# Mutating a minibinder against a Sordariomycetes methyltransferase

The target is a methyltransferase from Sordariomycetes fungi, and the sequence here may cover just one domain. The site spans helices, strands and loops, mixing aromatic and aliphatic side chains with polar and charged ones.

Target sequence: MRYLFGSVADWPALFRQAHRACRPGGYVESFEASCVIDSDDGSVAPGSPMNEWGKVFHAAGKKFGRSFRVYEDELQRKGMEEAGFVDIEAWDFKCPLIPWPADPKLKEIGAFSRLALEQDVEGYVLFVWSQVMGWSPQQIHVYIAHLRKQLRDPHVHAFFRMRVVYGKKPETEEPEAGPAAAAAASASA

Starting minibinder, 90 residues: GGDFKEALENLKERLREKLPKLVDDGNAFEVLEEFFEELREIRRKHPDESDDSKFDLSMLRFKFFFNVLGWLAAEALRDRRSPEDFDSLN

The two are predicted to dock like this:
């Protein structure tokens, strides 16, 4: 079970469904990200367009009932625990937003992430900022102009935090599952 | 209503089909352009949708963005074998 990413209204229900679909002894994996644009060296300055990005989306999630706080509130781990998964492990990593890293692979990822934002900044921002901040189109376009400038500043060492969580369905959760179920569980190890 | 929802589901299915090709072929830019063009087309064809539908359409960009980025980052980090290696980005 991979690629269960995305906006979800009821995270506990999602993981209960995944648990039902999972074989005893099988594993489930969940990839999610924070919408917060962060830096380790303060180069994403407080009050800058990148710093405001996550705050507005967090507020949007509350307004529209679709949480953007899956990373911050650990909804993956909590959902897996509540659904009955065991041996739950998490792996955190930083995904570059712009091509500032020296490492060629990370630089390429940063170039792609910048392009993915630049391609349609208006698509991400216009509706959400109008509904959450009450801004006029002119105010939003000023924000977008400043964000586009920040995306091209190589001294901004921006990244998104990402988390992979995986957990195991117990092999003995159901009594006497039968030979076929036991074979399937060992196959998923 | 129904046409909008069907159009979104068809787009999600096409994205799912293209994700493995992104990794194999390195055509991430072309897939990105096609995806955003289809999103603009869906918005153009359905201008009177509810605020919830407009929000969902806006968030599909976010979902695509993070799904592709998560996939690409995981592939890059498999060679590193440790999350701590990622902390030395500069």
């Amino acid at each position: 079970m991979r690629y269960l990413f995305g906006s979800v209204a009821d995270w506990p229900a999602l993981f209960r469904q995944a648990h039902r679909a999972c074989r005893p002894g099988g594993y489930v994996e969940s990839f999610e990200a924070s919408c917060v644009i962060d830096s380790d060296d303060g180069s994403v300055a407080p009050g800058s367009p990148m710093n405001e990005w996550g705050k507005v989306f967090h507020a949007a999630g509350k307004k529209f009932g679709r949480s953007f706080r899956v990373y911050e509130d650990e909804l993956q781990r909590k959902g897996m625990e509540e659904a009955g998964f065991v041996d739950i492990e998490a792996w955190d990593f930083k995904c570059p937003l712009i091509p500032w890293p020296a490492d060629p692979k990370l630089k390429e990822i940063g170039a792609f992430s910048r392009l993915a934002l630049e391609q349609d900044v208006e698509g991400y921002v216009l509706f959400v900022w109008s509904q959450v901040m009450g801004w006029s189109p002119q105010q939003i376009h000023v924000y977008i102009a400043h964000l586009r400038k920040q995306l091209r500043d190589p001294h901004v060492h921006a990244f998104f935090r990402m988390r992979v969580v995986y957990g195991k369905k117990p092999e003995t959760e159901e009594p006497e599952a039968g030979p076929a179920a036991a074979a399937a569980a060992s196959a998923s190890a | 209503g129904g046409d909008f929802k069907e159009a979104l589901e068809n787009l999600k299915e096409r994205l799912r089909e293209k994700l493995p090709k992104l990794v194999d072929d390195g055509n991430a830019f072309e897939v990105l352009e096609e995806f955003f063009e289809e999103l603009r087309e869906i918005r153009r064809k359905h201008p009177d949708e509810s605020d919830d539908s407009k929000f969902d359409l806006s968030m599909l960009r976010f979902k695509f963005f993070f799904n592709v980025l998560g996939w690409l980052a995981a592939e890059a980090l498999r060679d590193r074998r440790s999350p701590e290696d990622f902390d030395s980005l500069n």

Every structure and verdict here comes from computation, not from measurement. Each step mutates the binder and compares the result with the working design, the best one so far.

## Step 1: Positions 73 and 86

Changing Ala73 to Met and Phe86 to Leu is predicted to stabilize binding, and this variant becomes the working design. The starting binder cannot be placed reliably on the target, so there are no earlier contacts to compare. Met73, on binder helix 3, lies against target Phe93, Cys95, Leu106 and Ile109, a hydrophobic patch that plausibly suits its flexible side chain. Binder Leu86, on helix 4, only grazes the target. Neither mutation is tested alone.

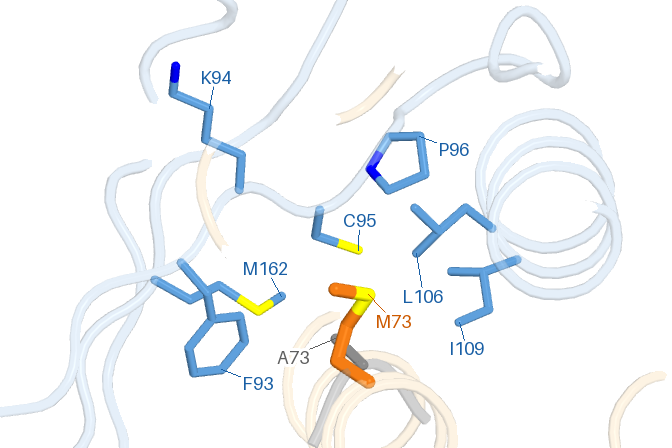
Ala73 to Met, with the old side chain gray, the new one orange, and target residues including Phe93, Cys95, Leu106 and Ile109 blue. Dashes in these pictures mark polar contacts in a single prediction; the discussion ignores those that don't recur across predictions.

## Step 2: Positions 33, 55, 69 and 89

Together, Glu33 to Ile, Phe55 to Leu, Leu69 to Ala and Leu89 to Ile are expected to benefit binding, and all are kept. Binder Ala69 retains target Phe112 but leaves Cys95 and Ser113, while binder Leu55 retains target Phe64 and Arg66 but leaves Ala60 and Phe68. Both new isoleucines sit almost clear of the target. Thinner contacts do not explain the gain, though smaller side chains may let helix 3 seat more easily.

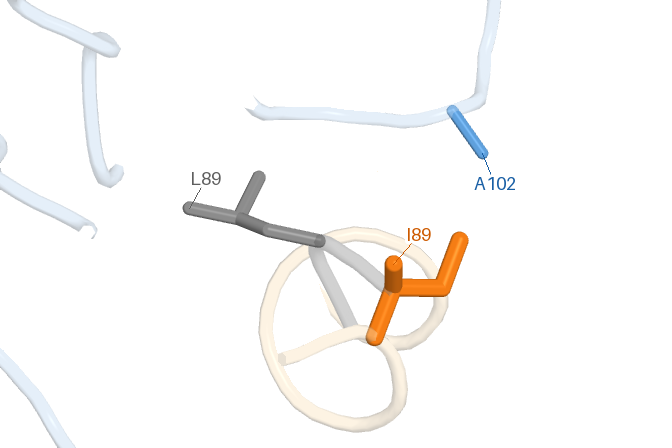
Leu89 to Ile with target Ala102, the old binder overlaid on the new pose.

## Step 3: Positions 59 and 68

The takeaway for Met59 to Phe with Val68 to Trp is that predicted binding deteriorates, so both are dropped. Binder residue 59 trades target Phe57 for Gly6 and Arg66, and binder Trp68 meets only target Phe112, as valine did. Binder Phe65 and Phe66 lose target Leu117 and Met162 respectively, suggesting that the added bulk disturbs helix 3.

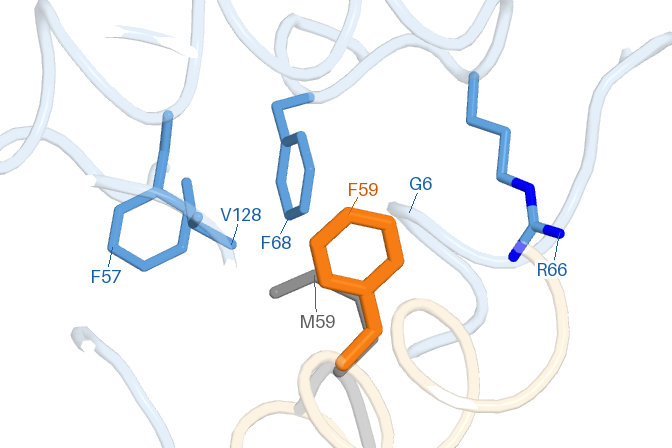
Met59 to Phe with target Gly6, Phe57, Arg66 and Phe68.

## Step 4: Positions 73 and 86

Changing Met73 to Ala and Leu86 to Glu is computed to be neutral for binding, and the working design stands. Alanine keeps target Phe93, Cys95 and Ile109 but loses Pro96 and Leu106, while binder residue 86 stays peripheral. The pose shifts, bringing binder Ala74 against target Trp91. Methionine therefore seems dispensable in this background, perhaps because the shift compensates.

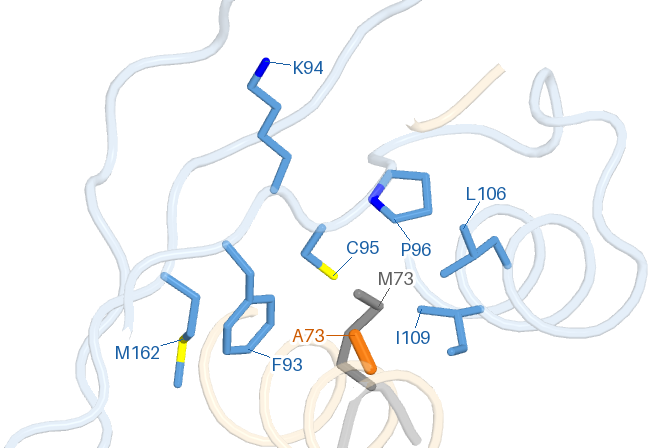
Met73 to Ala with target Phe93, Cys95, Pro96, Leu106 and Ile109.

## Step 5: Positions 54, 55 and 87

Lys54 to Arg, Leu55 to Gly and Asp87 to Trp are expected to make little difference to binding and are not kept. The tryptophan extends contact from target Lys94 to Cys95, Pro96, Trp100, Leu106 and Phe159. However, the glycine gives up target Phe64 and Arg66, and binder Arg40 and Asp52 lose their salt bridges to target Asp120 and Arg66. Gains and losses may cancel.

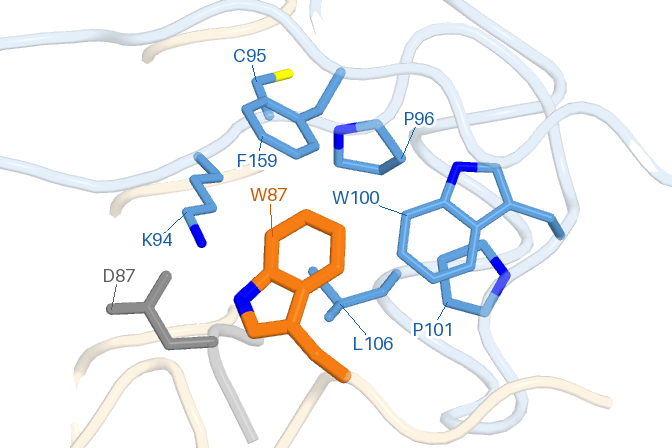
Asp87 to Trp with target Lys94, Pro96, Trp100 and Phe159, the old binder overlaid on the new pose.

## Step 6: Position 25

For Asp25 to Val, modelled binding improves, and the mutation joins the working design. The aspartate, on binder helix 2, has no lasting contact, whereas valine rests against target Glu108 and Phe112. This single mutation earns the credit. It probably helps by offering nonpolar surface to the aromatic ring and removing a negative charge near the glutamate.

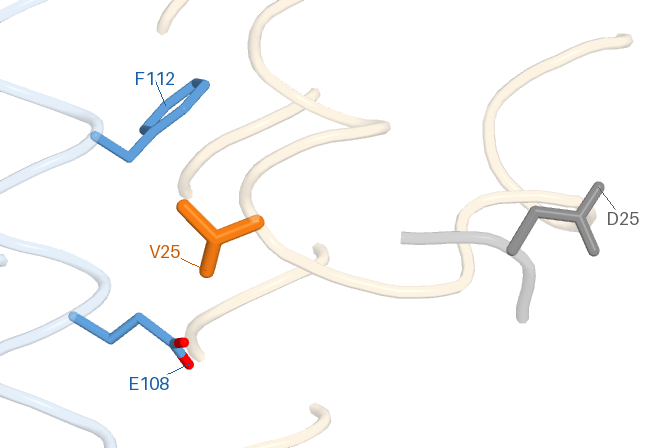
Asp25 to Val with target Glu108 and Phe112, the old binder overlaid on the new pose.

## Step 7: Positions 54, 63 and 77

Changing Lys54 to Thr, Lys63 to Tyr and Leu77 to Arg is predicted to be neutral for binding, so none carries forward. Binder residues 54 and 77 keep their respective partners, target Phe127 and Phe93, despite different chemistry. The tyrosine loses lysine's hydrogen bond to target Ser7 and merely brushes target Arg2 and Tyr3, so that bond appears nonessential here.

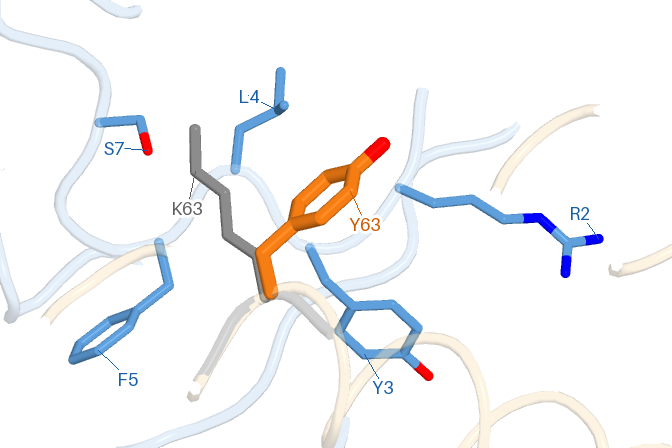
Lys63 to Tyr with target Arg2, Tyr3 and Ser7.

## Step 8: Positions 28 and 66

Ala28 to Leu with Phe66 to Trp is expected to be detrimental to binding and is discarded. The tryptophan adds target Ser34, Cys35 and a backbone hydrogen bond to target Tyr3, but loses target Met162. The leucine engages target Phe112 less than alanine did, and binder Phe65 loses that ring too. Crowding is a plausible cause, though either mutation could be responsible.

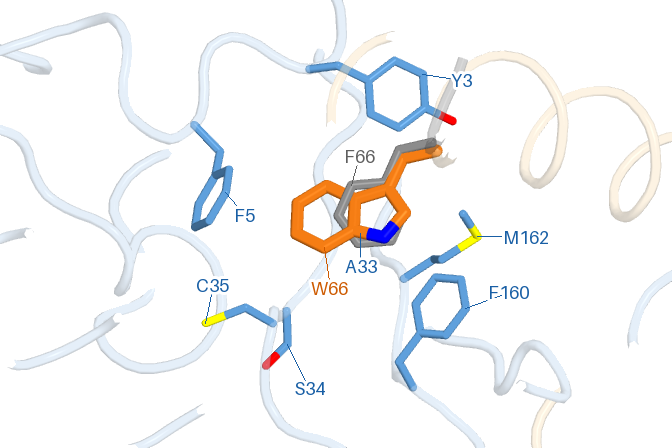
Phe66 to Trp with target Tyr3, Phe5, Cys35, Phe160 and Met162.

## Step 9: Positions 29 and 87

The takeaway for Phe29 to Lys with Asp87 to Gln is better predicted binding, and both are kept. Lysine preserves the contacts with target Phe112 and Leu115 and adds Ala111, presumably through its hydrocarbon stem. Glutamine exchanges a faint contact with target Lys94 for packing against target Asp92, where a neutral amide may suit better than an acid. Binder Phe36 also picks up target Gln119.

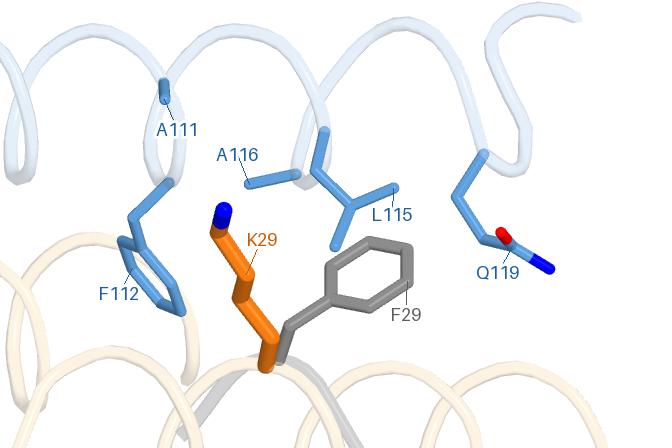
Phe29 to Lys with target Ala111, Phe112 and Leu115.

## Step 10: Position 32

Changing Leu32 to Trp is predicted to destabilize binding, so leucine stays. On binder helix 2, leucine fits against target Phe112, Leu115 and Ala116. Tryptophan gains a hydrogen bond to target Gln119 but loses Leu115. Further along, binder Phe36 leaves target Tyr124, and binder Arg40 loses its salt bridge to target Asp120. The large ring probably pushes this helix out of position.

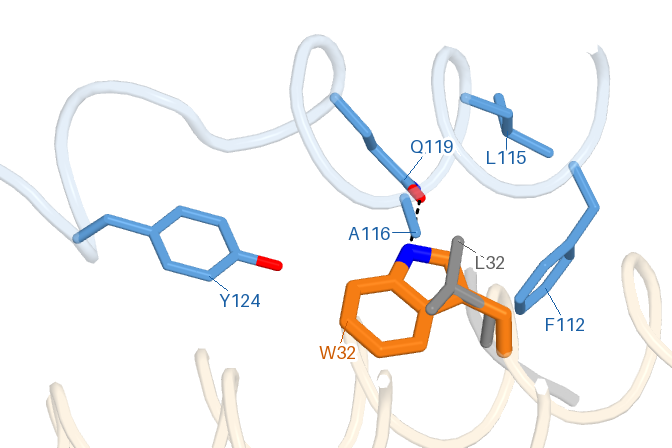
Leu32 to Trp with target Phe112, Leu115, Ala116 and Gln119.

## Step 11: Positions 58 and 63

Ser58 to Val with Lys63 to Gln is expected to benefit binding and enters the working design. Serine's hydrogen bond to the backbone of target Gly123 gives way to valine packing against target Phe57, Tyr124 and Val128, surroundings that seem better suited to a nonpolar group. Glutamine keeps the hydrogen bond to target Ser7 and adds Leu4 and Phe5, although binder Phe66 loses target Tyr3 and Phe5. The two contributions cannot be separated.

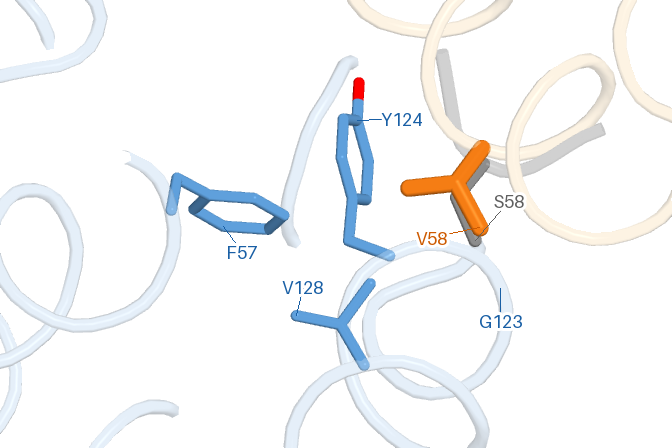
Ser58 to Val with target Phe57, Gly123, Tyr124 and Val128.

## Step 12: Positions 9, 12 and 61

With Glu9 to Asp, Lys12 to Asn and Arg61 to Leu, predicted binding holds steady, and the working design is unchanged. The two helix 1 positions have no persistent target contact. Leucine stays against target Gly123 and Tyr124 but cannot form arginine's salt bridge with target Asp120. Binder Arg43 forms one instead, which may cover the loss.

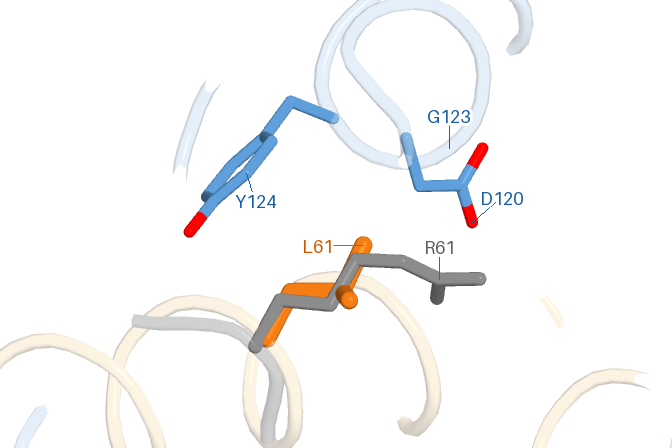
Arg61 to Leu with target Asp120, Gly123 and Tyr124.

## Step 13: Positions 59 and 83

Changing Met59 to Ile and Pro83 to Lys is computed to be neutral for binding, and the pair is set aside. Isoleucine keeps target Phe68 and adds Gly6 and Arg66. Where proline has no regular partner, lysine reaches target Trp91 and hydrogen-bonds to the backbone of target Ala90. The contacts do not explain why these additions bring no gain.

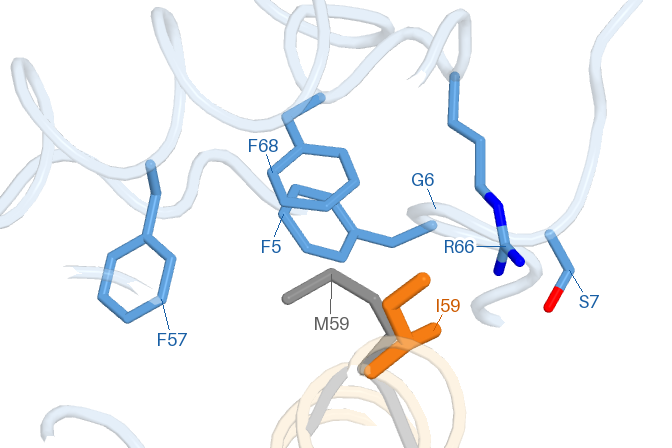
Met59 to Ile with target Gly6, Arg66 and Phe68.

## Step 14: Position 59

Met59 to Ile alone is expected to be neutral for binding, so methionine remains. Isoleucine again keeps target Phe68 and adds Gly6. As in step 13, binder Phe66 regains target Tyr3 and Phe5 while binder Leu32 loses target Gln119. The position appears to accept either medium-sized hydrophobic side chain.

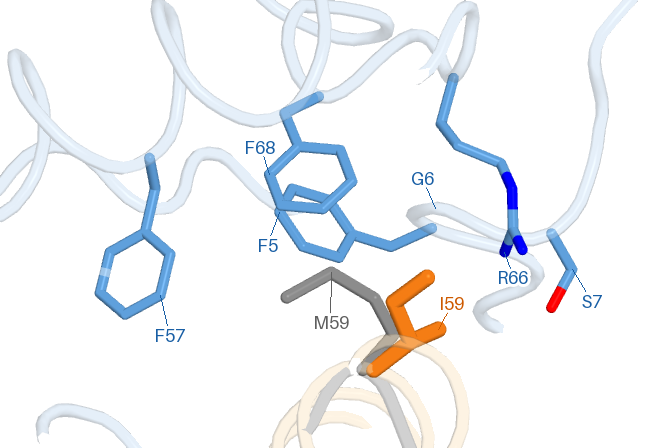
Met59 to Ile with target Phe5, Gly6, Phe57 and Phe68.

## Step 15: Positions 32 and 51

The takeaway for Leu32 to Val with Asp51 to Phe is that modelled binding holds steady, and neither is kept. Valine loses target Gln119 but retains Phe112, Leu115 and Ala116, suggesting that this position tolerates shrinking better than enlargement. Phenylalanine adds target Phe64 and Gln131 to the existing Phe127 contact, possibly offset by binder Asp52 losing its bonds to target Arg66.

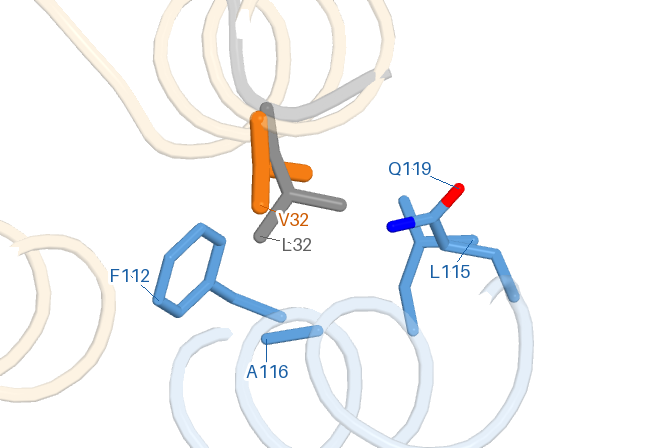
Leu32 to Val with target Phe112, Leu115, Ala116 and Gln119.

## Step 16: Positions 36, 51 and 52

Changing Phe36 to Leu, Asp51 to Ala and Asp52 to Glu is predicted to be neutral for binding, leaving the working design as it is. Leucine keeps target Gln119 and Asp120 but loses Tyr124, and alanine still meets target Phe127. Glutamate lies against target Arg66 without the earlier salt bridge or backbone hydrogen bond. These lost interactions seem to matter little in this combination.

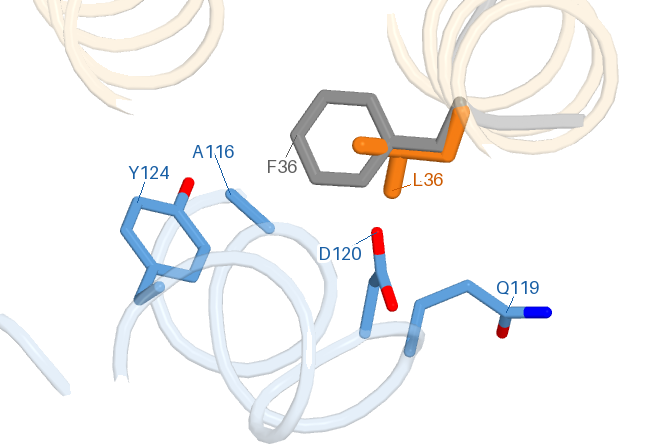
Phe36 to Leu with target Gln119, Asp120 and Tyr124.

## Step 17: Positions 68, 81 and 83

Val68 to Ile, Arg81 to Leu and Pro83 to Lys are expected to benefit binding, and all carry forward. Isoleucine meets target Phe112 as valine did, perhaps more snugly, while binder residues 81 and 83 have no stable contact before or after. Binder Asn67 gains target Leu4, and binder Asp52 loses its bonds to target Arg66. The contacts leave the source of the gain unclear.

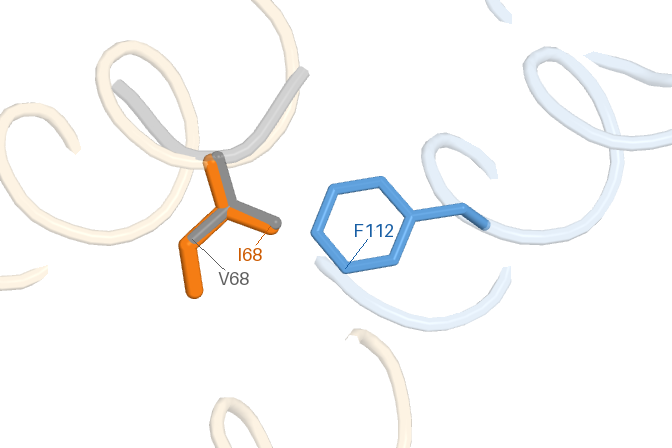
Val68 to Ile with target Phe112.

## Step 18: Positions 29, 65, 72 and 77

With Lys29 to His, Phe65 to Leu, Leu72 to Met and Leu77 to Ala, predicted binding deteriorates sharply, and all are dropped. Binder Leu65 keeps target Phe112, Ser113, Ala116 and Phe160 but no longer reaches Leu117. The histidine loses target Ala111, while binder residues 72 and 77 keep their partners. Binder Phe62 also loses target Phe68. Removing a central aromatic ring may loosen the interface, but no mutation is isolated, and these modest changes do not fully explain so large a drop.

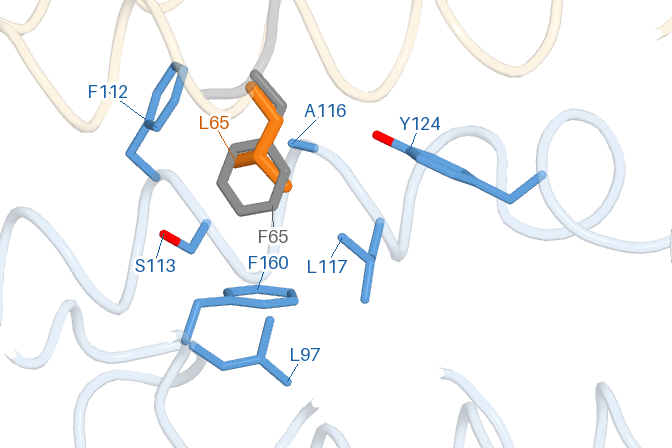
Phe65 to Leu with target Phe112, Ala116, Leu117 and Phe160.

## The resulting design

The best design overall comes from step 17 and combines the mutations of steps 1, 2, 6, 9, 11 and 17. Its predicted binding is far better than that of the start, and its interface is modelled with confidence.

Final sequence: GGDFKEALENLKERLREKLPKLVDVGNAKEVLIEFFEELREIRRKHPDESDDSKLDLVMLRFQFFFNIAGWLMAEALRDRLSKEDLQSIN

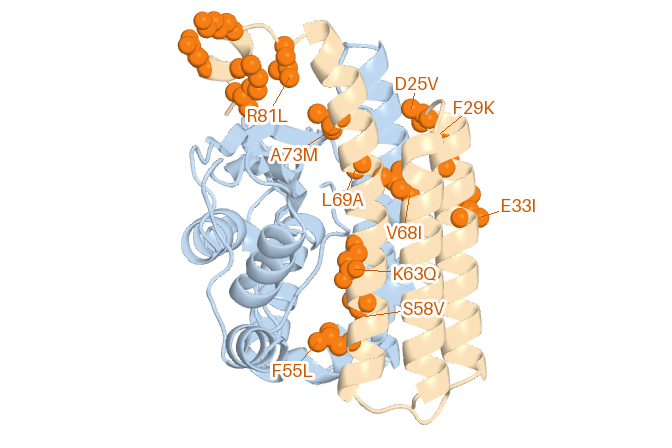
The final complex, with the target pale blue, the binder pale orange and side chains that differ from the start as orange spheres.

## What this target wants from a binder

The predictions favor a largely hydrophobic face on binder helices 2 and 3. Target Phe112 is surrounded by binder Ala28, Lys29, Leu32, Phe65, Ile68, Ala69 and Leu72, mostly small or medium nonpolar side chains. Nearby, valine is favored over aspartate at binder position 25, the only gain traced to a single mutation.

Along helix 3, the favored designs keep binder Phe62 against target Trp53, Phe57, Phe68 and Tyr124, and binder Phe65 and Phe66 against target Phe160, though none of these rings is tested alone. They pair a compact hydrophobic residue at binder position 58 with glutamine at 63, and accept methionine or isoleucine at 59. Binder Met73 covers the patch around target Phe93 but seems replaceable. Binder Arg40 and Arg61 supply positive charge to target Asp120, although individual salt bridges can be lost without a net predicted cost.

The predictions disfavor tryptophan at binder position 32, as well as the combinations that put it at 66 or 68, and they strongly disfavor the combination that includes leucine at 65. Extra contacts at the margins, from binder positions 51, 83 or 87, do not reliably help. Overall, they favor a close fit around target Phe112 over added bulk.